Researcher: The target is an ECF-subfamily RNA polymerase sigma-70 factor from Actinomycetes.

Target sequence: MVGLYRLLSSLDPSPVVTLNQAVAVAMVDGPEAGLAELTTLADDERMAGHHRPHAVRAHLLEMAGSLAAAKQEYQLAARLTTSVPEQRYLRERAGRLP

Starting nanobody, numbered sequentially along the chain: QVQLVESGGGLVQAGGTLKLSCAASGSISDILIMAWYRQAPGKQRELVASITRRDYIIYADSVKGRFTISKDNAENTLYLRMNSLKPEDTAVYYCKADKLESGLLRYYWGQGTQVTVSS

The predicted pose of the binder on its target:
């Protein structure tokens, strides 16, 4: 959770608010509620090609037990980020999944 | 493995009410989210409302206060009650299910039901 929150804090306010809300909702109402909240970002062009919605989605899918889908999202997020430390983190998370 | 069949669409005057149903059949375990989408001519498909298996609900801003999503787990049926209908609500309405299968999240769609709201 803490690592996911740090990733969220680097985004523009409106998309960051939605990402923070999805994480908070997932903690209270379960990962599927968080995934439903992320649907509102699907068409946001400010987030087109950005890695963080995929990283958040990966964490929520992992919480929901959708491990293969979570791995795919971690790998996608790793391909999209330009930050070497973030890329290593995301690849490590993906590698821990089957 | 999930089949979704929508019904309840039709022609209604502005201000009227319709209730849509979506009957789910097949392997319906582990459905995480069910939703209603709509697509008007010349527009992209948009979310209308969604409900999770733990009853967390989201509405599009354009329908809040007018539409109510619900489900009947005994009948495996998703509902959308649409009140105070406007011509802008005219669209094909689709049922969607997000199901966890073999570690993957799979999406199932119905064929859609037409809703037409006359002025």
């Amino acid at each position: 959770m803490v690592g996911l929150y740090r990733l969220l804090s680097s985004l523009d306010p409106s998309p960051v608010v939605t990402l923070n809300q999805a994480v908070a909702v997932a903690m209270v109402d379960g990962p599927e509620a968080g995934l439903a909240e992320l649907t509102t970002l699907a068409d946001d062009e400010r987030m087109a090609g950005h890695h963080r919605p995929h990283a958040v989605r990966a964490h929520l899918l992992e919480m929901a037990g959708s491990l293969a889908a979570a791995k795919q999202e971690y790998q996608l997020a790793a391909r999209l980020t330009t930050s070497v430390p973030e890329q290593r983190y995301l690849r490590e998370r993906a590698g821990r999944l089957p | 493995q999930v089949q979704l069949v929508e019904s309840g669409g039709g022609l209604v005057q502005a201000g009227g009410t319709l209730k849509l149903s979506c009957a789910a059949s097949g392997s319906i375990s582990d459905i995480l989210i069910m939703a209603w989408y709509r697509q008007a001519p010349g527009k992209q498909r948009e979310l209308v409302a969604s409900i999770t298996r733990r009853d967390y609900i989201i509405y599009a801003d354009s329908v809040k206060g007018r539409f109510t999503i619900s489900k009947d787990n005994a009948e495996n049926t998703l509902y959308l009650r649409m009140n105070s209908l406007k011509p802008e609500d005219t669209a094909v309405y689709y049922c969607k299910a997000d199901k966890l299968e073999s570690g993957l999240l799979r999406y199932y769609w119905g064929q859609g039901t037409q809703v037409t709201v006359s002025s």

Modeller: All structures and binding outcomes here are computed predictions, not measurements.

Researcher: Round one changes binder tyrosine 56 to phenylalanine and isoleucine 58 to arginine, both in CDR2. Tyr56 lies against target Val25, Asp29, Ala33 and Glu37, hydrogen-bonding to the last; Ile58 touches Ala36 and Glu37. What's the likely effect?

Modeller: Likely a large loss in binding. The variant has no reliable pose, so contacts can't explain it. The start remains our reference, the best design so far, on which each round builds.

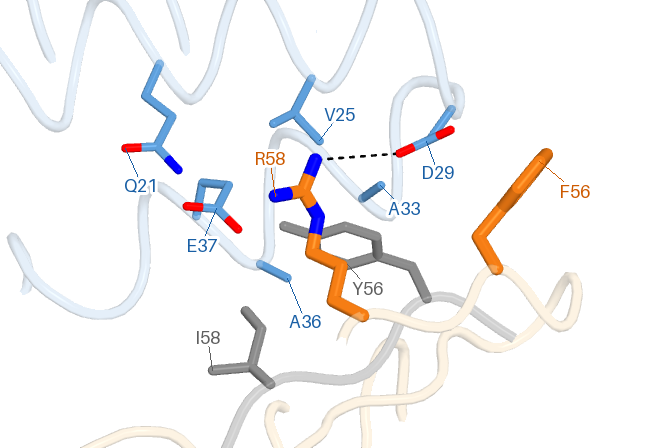
Tyrosine 56 to phenylalanine and isoleucine 58 to arginine near target Asp29, Ala36 and Glu37, with old side chains gray, new ones orange and target residues blue. Dashes in these pictures mark polar contacts in a single prediction; the text follows the consensus of the predictions, so the two can differ.

Researcher: Next come leucine 32 to tyrosine in CDR1 and tyrosine 107 to tryptophan in CDR3. Leu32 touches target Glu32, and Tyr107 hydrogen-bonds to target Arg57. Is this variant at least as good as the reference?

Modeller: No, it is predicted to fall far short, and its placement is uncertain. Both side chains grow, so crowding is a possible cause.

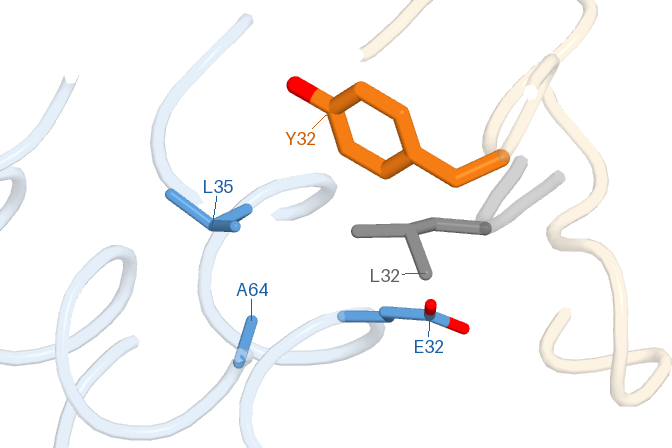
Leucine 32 to tyrosine beside target Glu32, Leu35 and Ala64.

Researcher: In CDR2, Arg53 forms a salt bridge with target Glu32, while Arg54 grazes target Asp29, Gly30 and Glu32. Does changing arginine 53 to glycine and arginine 54 to glutamine improve or spoil binding?

Modeller: It is predicted to spoil it. No dependable pose emerges, but removing positive charges beside an acidic patch plausibly weakens the attraction.

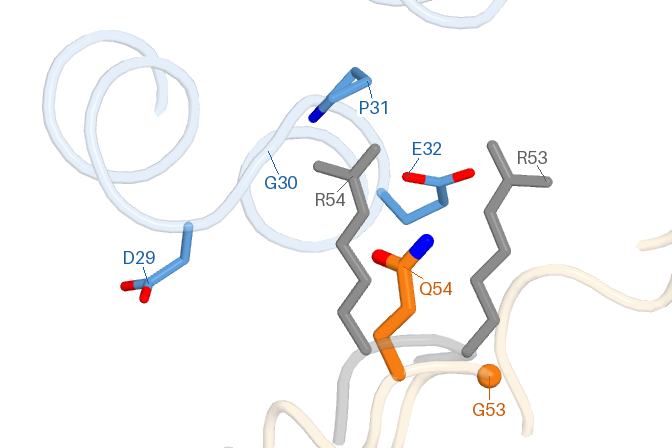
Arginine 53 to glycine and arginine 54 to glutamine near target Asp29 through Glu32.

Researcher: Should tyrosine 56 to threonine and leucine 104 to proline go into affinity maturation? Tyr56 covers the target patch around Ala33, and Leu104 in CDR3 touches target Ala68.

Modeller: No; they seem to undermine modelled binding severely. The new contacts are uncertain. Threonine lacks the ring's reach and proline restricts the backbone, so either might be responsible.

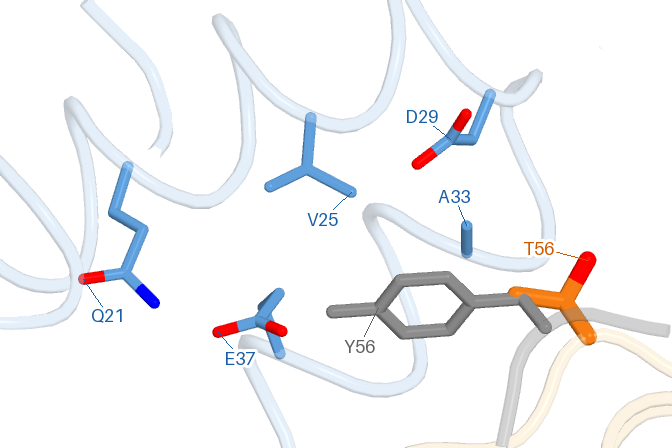
Tyrosine 56 to threonine near target Val25, Asp29, Ala33 and Glu37.

Researcher: What's the likely effect of serine 50 to proline and glutamate 101 to aspartate? Ser50 in CDR2 only brushes target Ala36, and Glu101 in CDR3 has no consistent target partner.

Modeller: Likely a large gain in binding, and this becomes the reference. Pro50 still only brushes Ala36, and Asp101 stays unengaged. Binder Leu47 gains contact with target Thr39, while hydrogen bonds disappear from binder Gly103 to target Ser66 and Ala68, and from binder Tyr107 to target Arg57. These contacts don't explain the gain. Proline may favor a useful CDR2 shape, but neither mutation is tested alone.

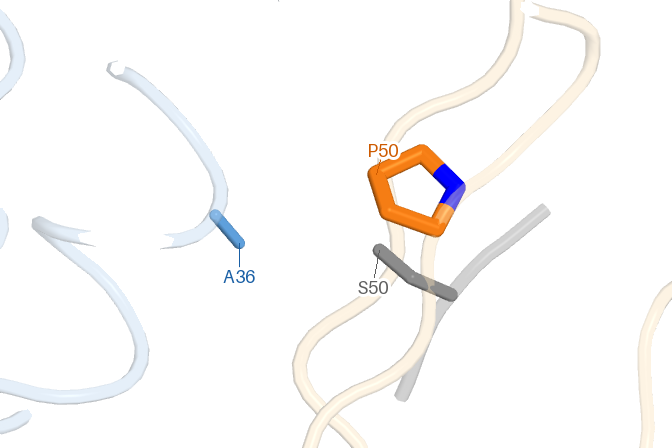
Serine 50 to proline beside target Ala36.

Researcher: Now take leucine 32 to threonine and, in CDR3, leucine 100 to arginine. These leucines touch target Glu32 and Ser66, respectively. I need to at least match the reference. Does this clear that bar?

Modeller: No, the prediction falls far short, with no trustworthy pose. Replacing both leucines with polar residues may sacrifice hydrophobic packing.

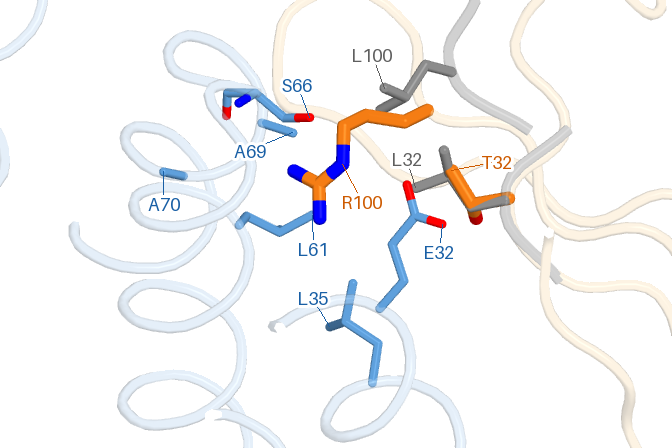
Leucine 32 to threonine and leucine 100 to arginine, overlaid on the earlier design's pose near target Glu32, Leu35, Leu61 and Ser66.

Researcher: Would arginine 53 to serine with leucine 105 to glycine tend to improve or spoil binding? Arg53 pairs with target Glu32; Leu105 in CDR3 skims target Arg57 and Ala69.

Modeller: It is expected to spoil it badly. The binder can't be placed reliably, though serine cannot keep a salt bridge and glycine may loosen CDR3.

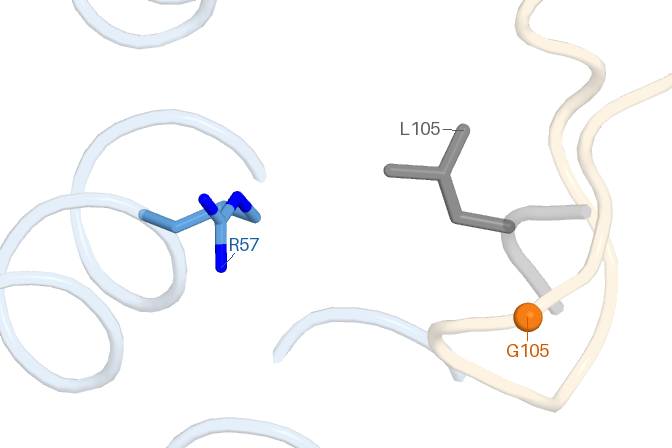
Leucine 105 to glycine, overlaid on the earlier design's pose beside target Arg57.

Researcher: Should we adopt isoleucine 58 to arginine and leucine 100 to isoleucine? Ile58 rests against target Ala36 and Glu37, and Leu100 against target Ser66.

Modeller: Yes; they seem to boost predicted binding, and both join Pro50 and Asp101 in the reference. Arg58 lies against target Arg6 and Glu37, forming a salt bridge with the latter, while Ile100 keeps the Ser66 contact. Binder Tyr37 now meets target Thr40, binder Pro50 settles against Ala36, and binder Tyr56 hydrogen-bonds to Arg6. Binder Leu47 and Leu104 leave target Thr39 and Ala68, respectively.

Charge pairing is a plausible contributor. Yet Arg58 also appears in round one's loss, so any benefit may depend on its company, perhaps Tyr56 or Pro50.

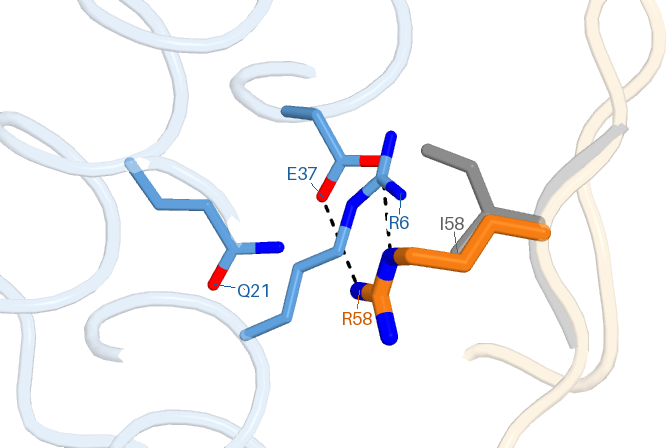
Isoleucine 58 to arginine near target Arg6, Gln21 and Glu37, with the old binder overlaid on the new pose.

Researcher: What should I expect from tyrosine 56 to phenylalanine with leucine 105 to glutamate? Besides its ring contacts, Tyr56 hydrogen-bonds to target Arg6 and Glu37. Leu105 now rests against target Arg57 and Leu61.

Modeller: A large predicted loss. Phe56 still touches target Asp29, Ala33 and Ala36 but lacks the hydroxyl for those bonds, and Glu105 finds no lasting partner. Binder Arg53 loses its salt bridge, although binder Thr52 and Ser102 gain hydrogen bonds to target Glu32 and Gln72. Both Phe56 variants lose, suggesting the hydroxyl matters, but a charge near Leu61 could also hurt.

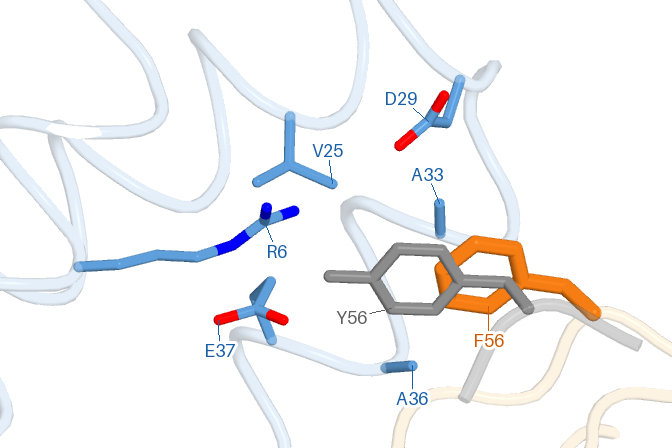
Tyrosine 56 to phenylalanine near target Arg6, Asp29, Ala33 and Glu37.

Researcher: Does threonine 52 to isoleucine with arginine 58 to asparagine at least equal the reference? Thr52 in CDR2 lightly contacts target Glu32, Ala33 and Ala36; Arg58 engages target Arg6 and Glu37.

Modeller: No, computed binding falls far short, and the pose is unresolved. Short, neutral asparagine cannot replace the salt bridge, and isoleucine may crowd the target helix.

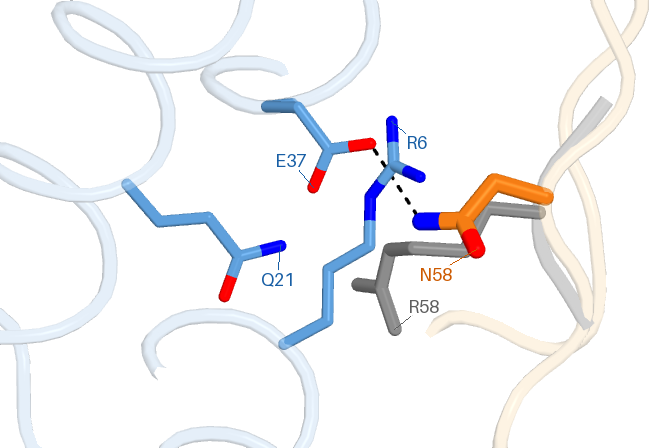
Arginine 58 to asparagine near target Arg6, Gln21 and Glu37.

Researcher: Ile33 in CDR1 sits against target Leu35 and Ala36, and Leu105 against target Arg57 and Leu61. Does isoleucine 33 to tryptophan with leucine 105 to glutamine help or harm binding?

Modeller: It is predicted to harm it greatly. Trp33 keeps both partners and reaches target Thr39, while Gln105 retains only Arg57. Binder Tyr37 and Leu47 lose target Thr40, and binder Tyr56 loses Ala36. The bulky ring may displace its neighbors, or glutamine may suit hydrophobic Leu61 poorly.

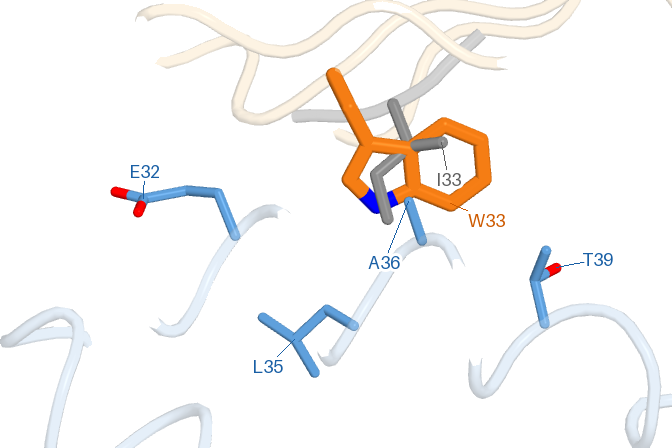
Isoleucine 33 to tryptophan near target Leu35, Ala36 and Thr39.

Researcher: Do arginine 53 to asparagine and tyrosine 107 to leucine belong in affinity maturation? Arg53 pairs with target Glu32. In this reference, Tyr107 touches target Ala42 and again hydrogen-bonds to Arg57.

Modeller: No; they seem to undermine predicted binding sharply. Asn53 touches Glu32 without a charge pair, and Leu107 has no stable contact. Binder Arg54 takes over the salt bridge, which apparently cannot compensate; the missing tyrosine ring and hydroxyl may also matter.

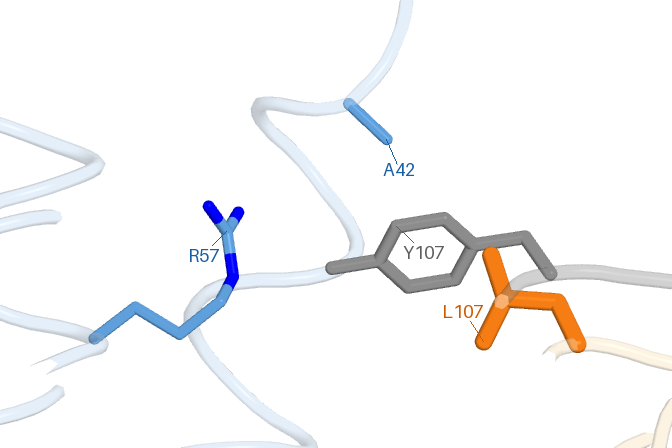
Tyrosine 107 to leucine beside target Ala42 and Arg57.

Researcher: What's the likely effect of arginine 54 to tyrosine and leucine 105 to methionine? Arg54 just grazes target Asp29, while Leu105 contacts target Arg57 and Leu61.

Modeller: Likely a large loss in binding. Tyr54 meets target Glu32, Met105 keeps only Leu61, and binder Arg58 loses target Arg6. Arg54 may offer electrostatic attraction despite little contact, and flexible methionine may fill leucine's space less well.

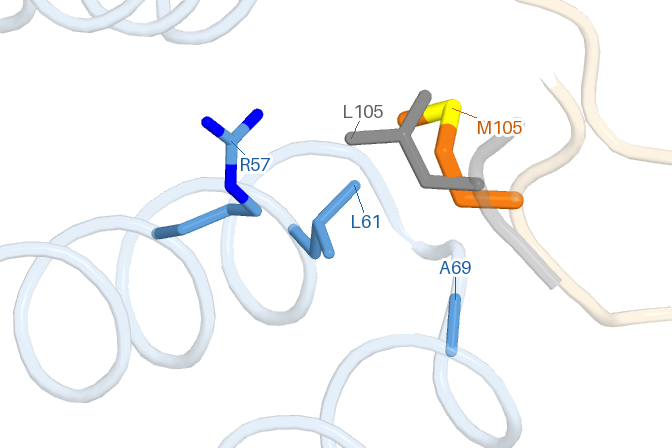
Leucine 105 to methionine near target Arg57, Leu61 and Ala69.

Researcher: Consider isoleucine 33 to glutamine and arginine 58 to leucine. Ile33 touches target Leu35 and Ala36, and Arg58 target Arg6 and Glu37. Does this variant measure up to the reference?

Modeller: No, it is predicted to fall far short. Gln33 trades its packing for a hydrogen bond to target Thr39, whose backbone loses a bond from binder Lys96. Leu58 touches Ala36 and Glu37 without a salt bridge. The chemistry seems mismatched at both sites: a polar group faces a hydrophobic patch, and a hydrocarbon faces a charge.

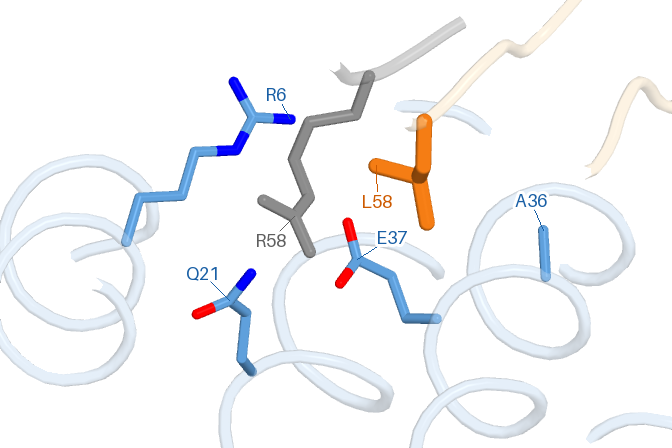
Arginine 58 to leucine near target Arg6, Ala36 and Glu37.

Researcher: Would isoleucine 33 to methionine with glycine 103 to methionine improve or spoil binding? Ile33 covers target Leu35 and Ala36, and Gly103 in CDR3 shares a backbone hydrogen bond with target Ala69.

Modeller: It is expected to spoil it considerably. Those contacts survive, Met33 adds target Thr39 and Met103 adds target Ala68, while binder Tyr37 loses target Thr40. That hardly explains so large a drop, though the loop may need glycine's backbone freedom.

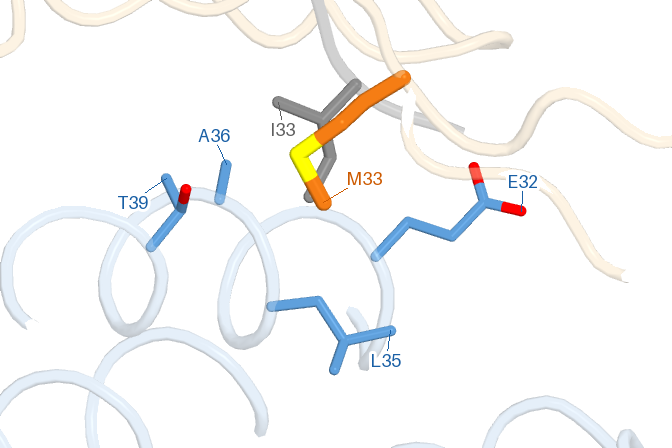
Isoleucine 33 to methionine near target Leu35, Ala36 and Thr39.

Researcher: Should leucine 32 to valine and leucine 105 to valine go forward? Leu32 now only skims target Glu32 and Leu35; Leu105 lies against target Arg57 and Leu61.

Modeller: No; they seem to undermine modelled binding heavily. Val32 meets Glu32, but Val105 scarcely reaches its target neighbors. CDR3 gains backbone hydrogen bonds to target Ser66 and Ala68, while some contacts with target Ala36, Thr39 and Thr40 vanish. Valine may be too short at 105.

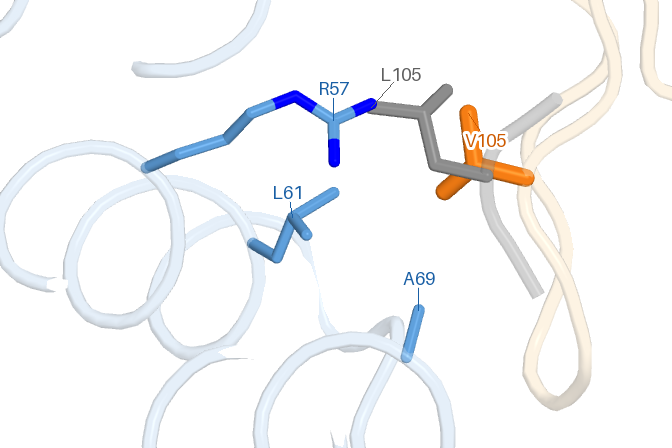
Leucine 105 to valine near target Arg57, Leu61 and Ala69.

Researcher: Which design is best overall?

Modeller: The round-eight design, carrying serine 50 to proline, isoleucine 58 to arginine, leucine 100 to isoleucine and glutamate 101 to aspartate. It has a confidently modelled interface and is predicted to bind far better than the start.

Its sequence: QVQLVESGGGLVQAGGTLKLSCAASGSISDILIMAWYRQAPGKQRELVAPITRRDYIRYADSVKGRFTISKDNAENTLYLRMNSLKPEDTAVYYCKADKIDSGLLRYYWGQGTQVTVSS

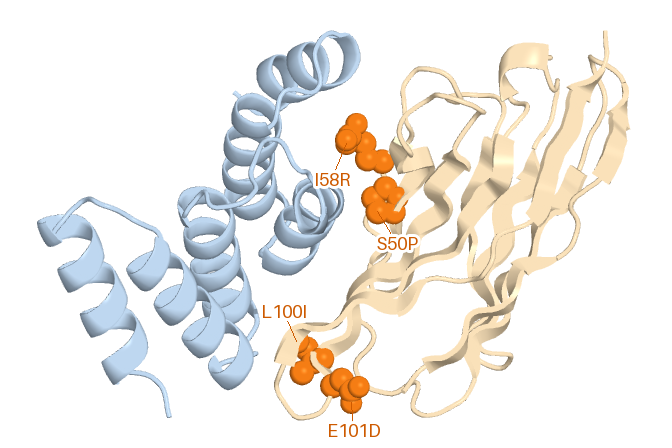
The final complex, with the target pale blue, the binder pale orange and side chains that differ from the start as orange spheres.

Researcher: What does this target want from a binder?

Modeller: Mutations come in pairs throughout, so individual preferences are inferences. The predictions favor binder Arg53 and Arg58 opposite target Glu32 and Glu37. Between them, Tyr56 supplies a ring for packing and a hydroxyl for target Arg6 and Glu37. They also favor Pro50 together with Asp101, for reasons the contacts leave open.

Medium-sized, branched hydrophobic side chains seem to fit nearby: binder Ile33 against target Leu35 and Ala36, Ile100 against target Ser66, and Leu105 against target Arg57 and Leu61. Binder Tyr107 and Gly103 hydrogen-bond to target Arg57 and Ala69, respectively. Binder Lys96 and Asp98 bond to target Thr39, and framework Tyr37 and Leu47 cover target Thr40, though these four are never varied.

The predictions argue against removing CDR2's positive charges, replacing Tyr56 or Tyr107, or changing the size or polarity of Leu32, Ile33 and Leu105. Added contacts alone are a poor guide, since several variants gain them and still lose predicted binding.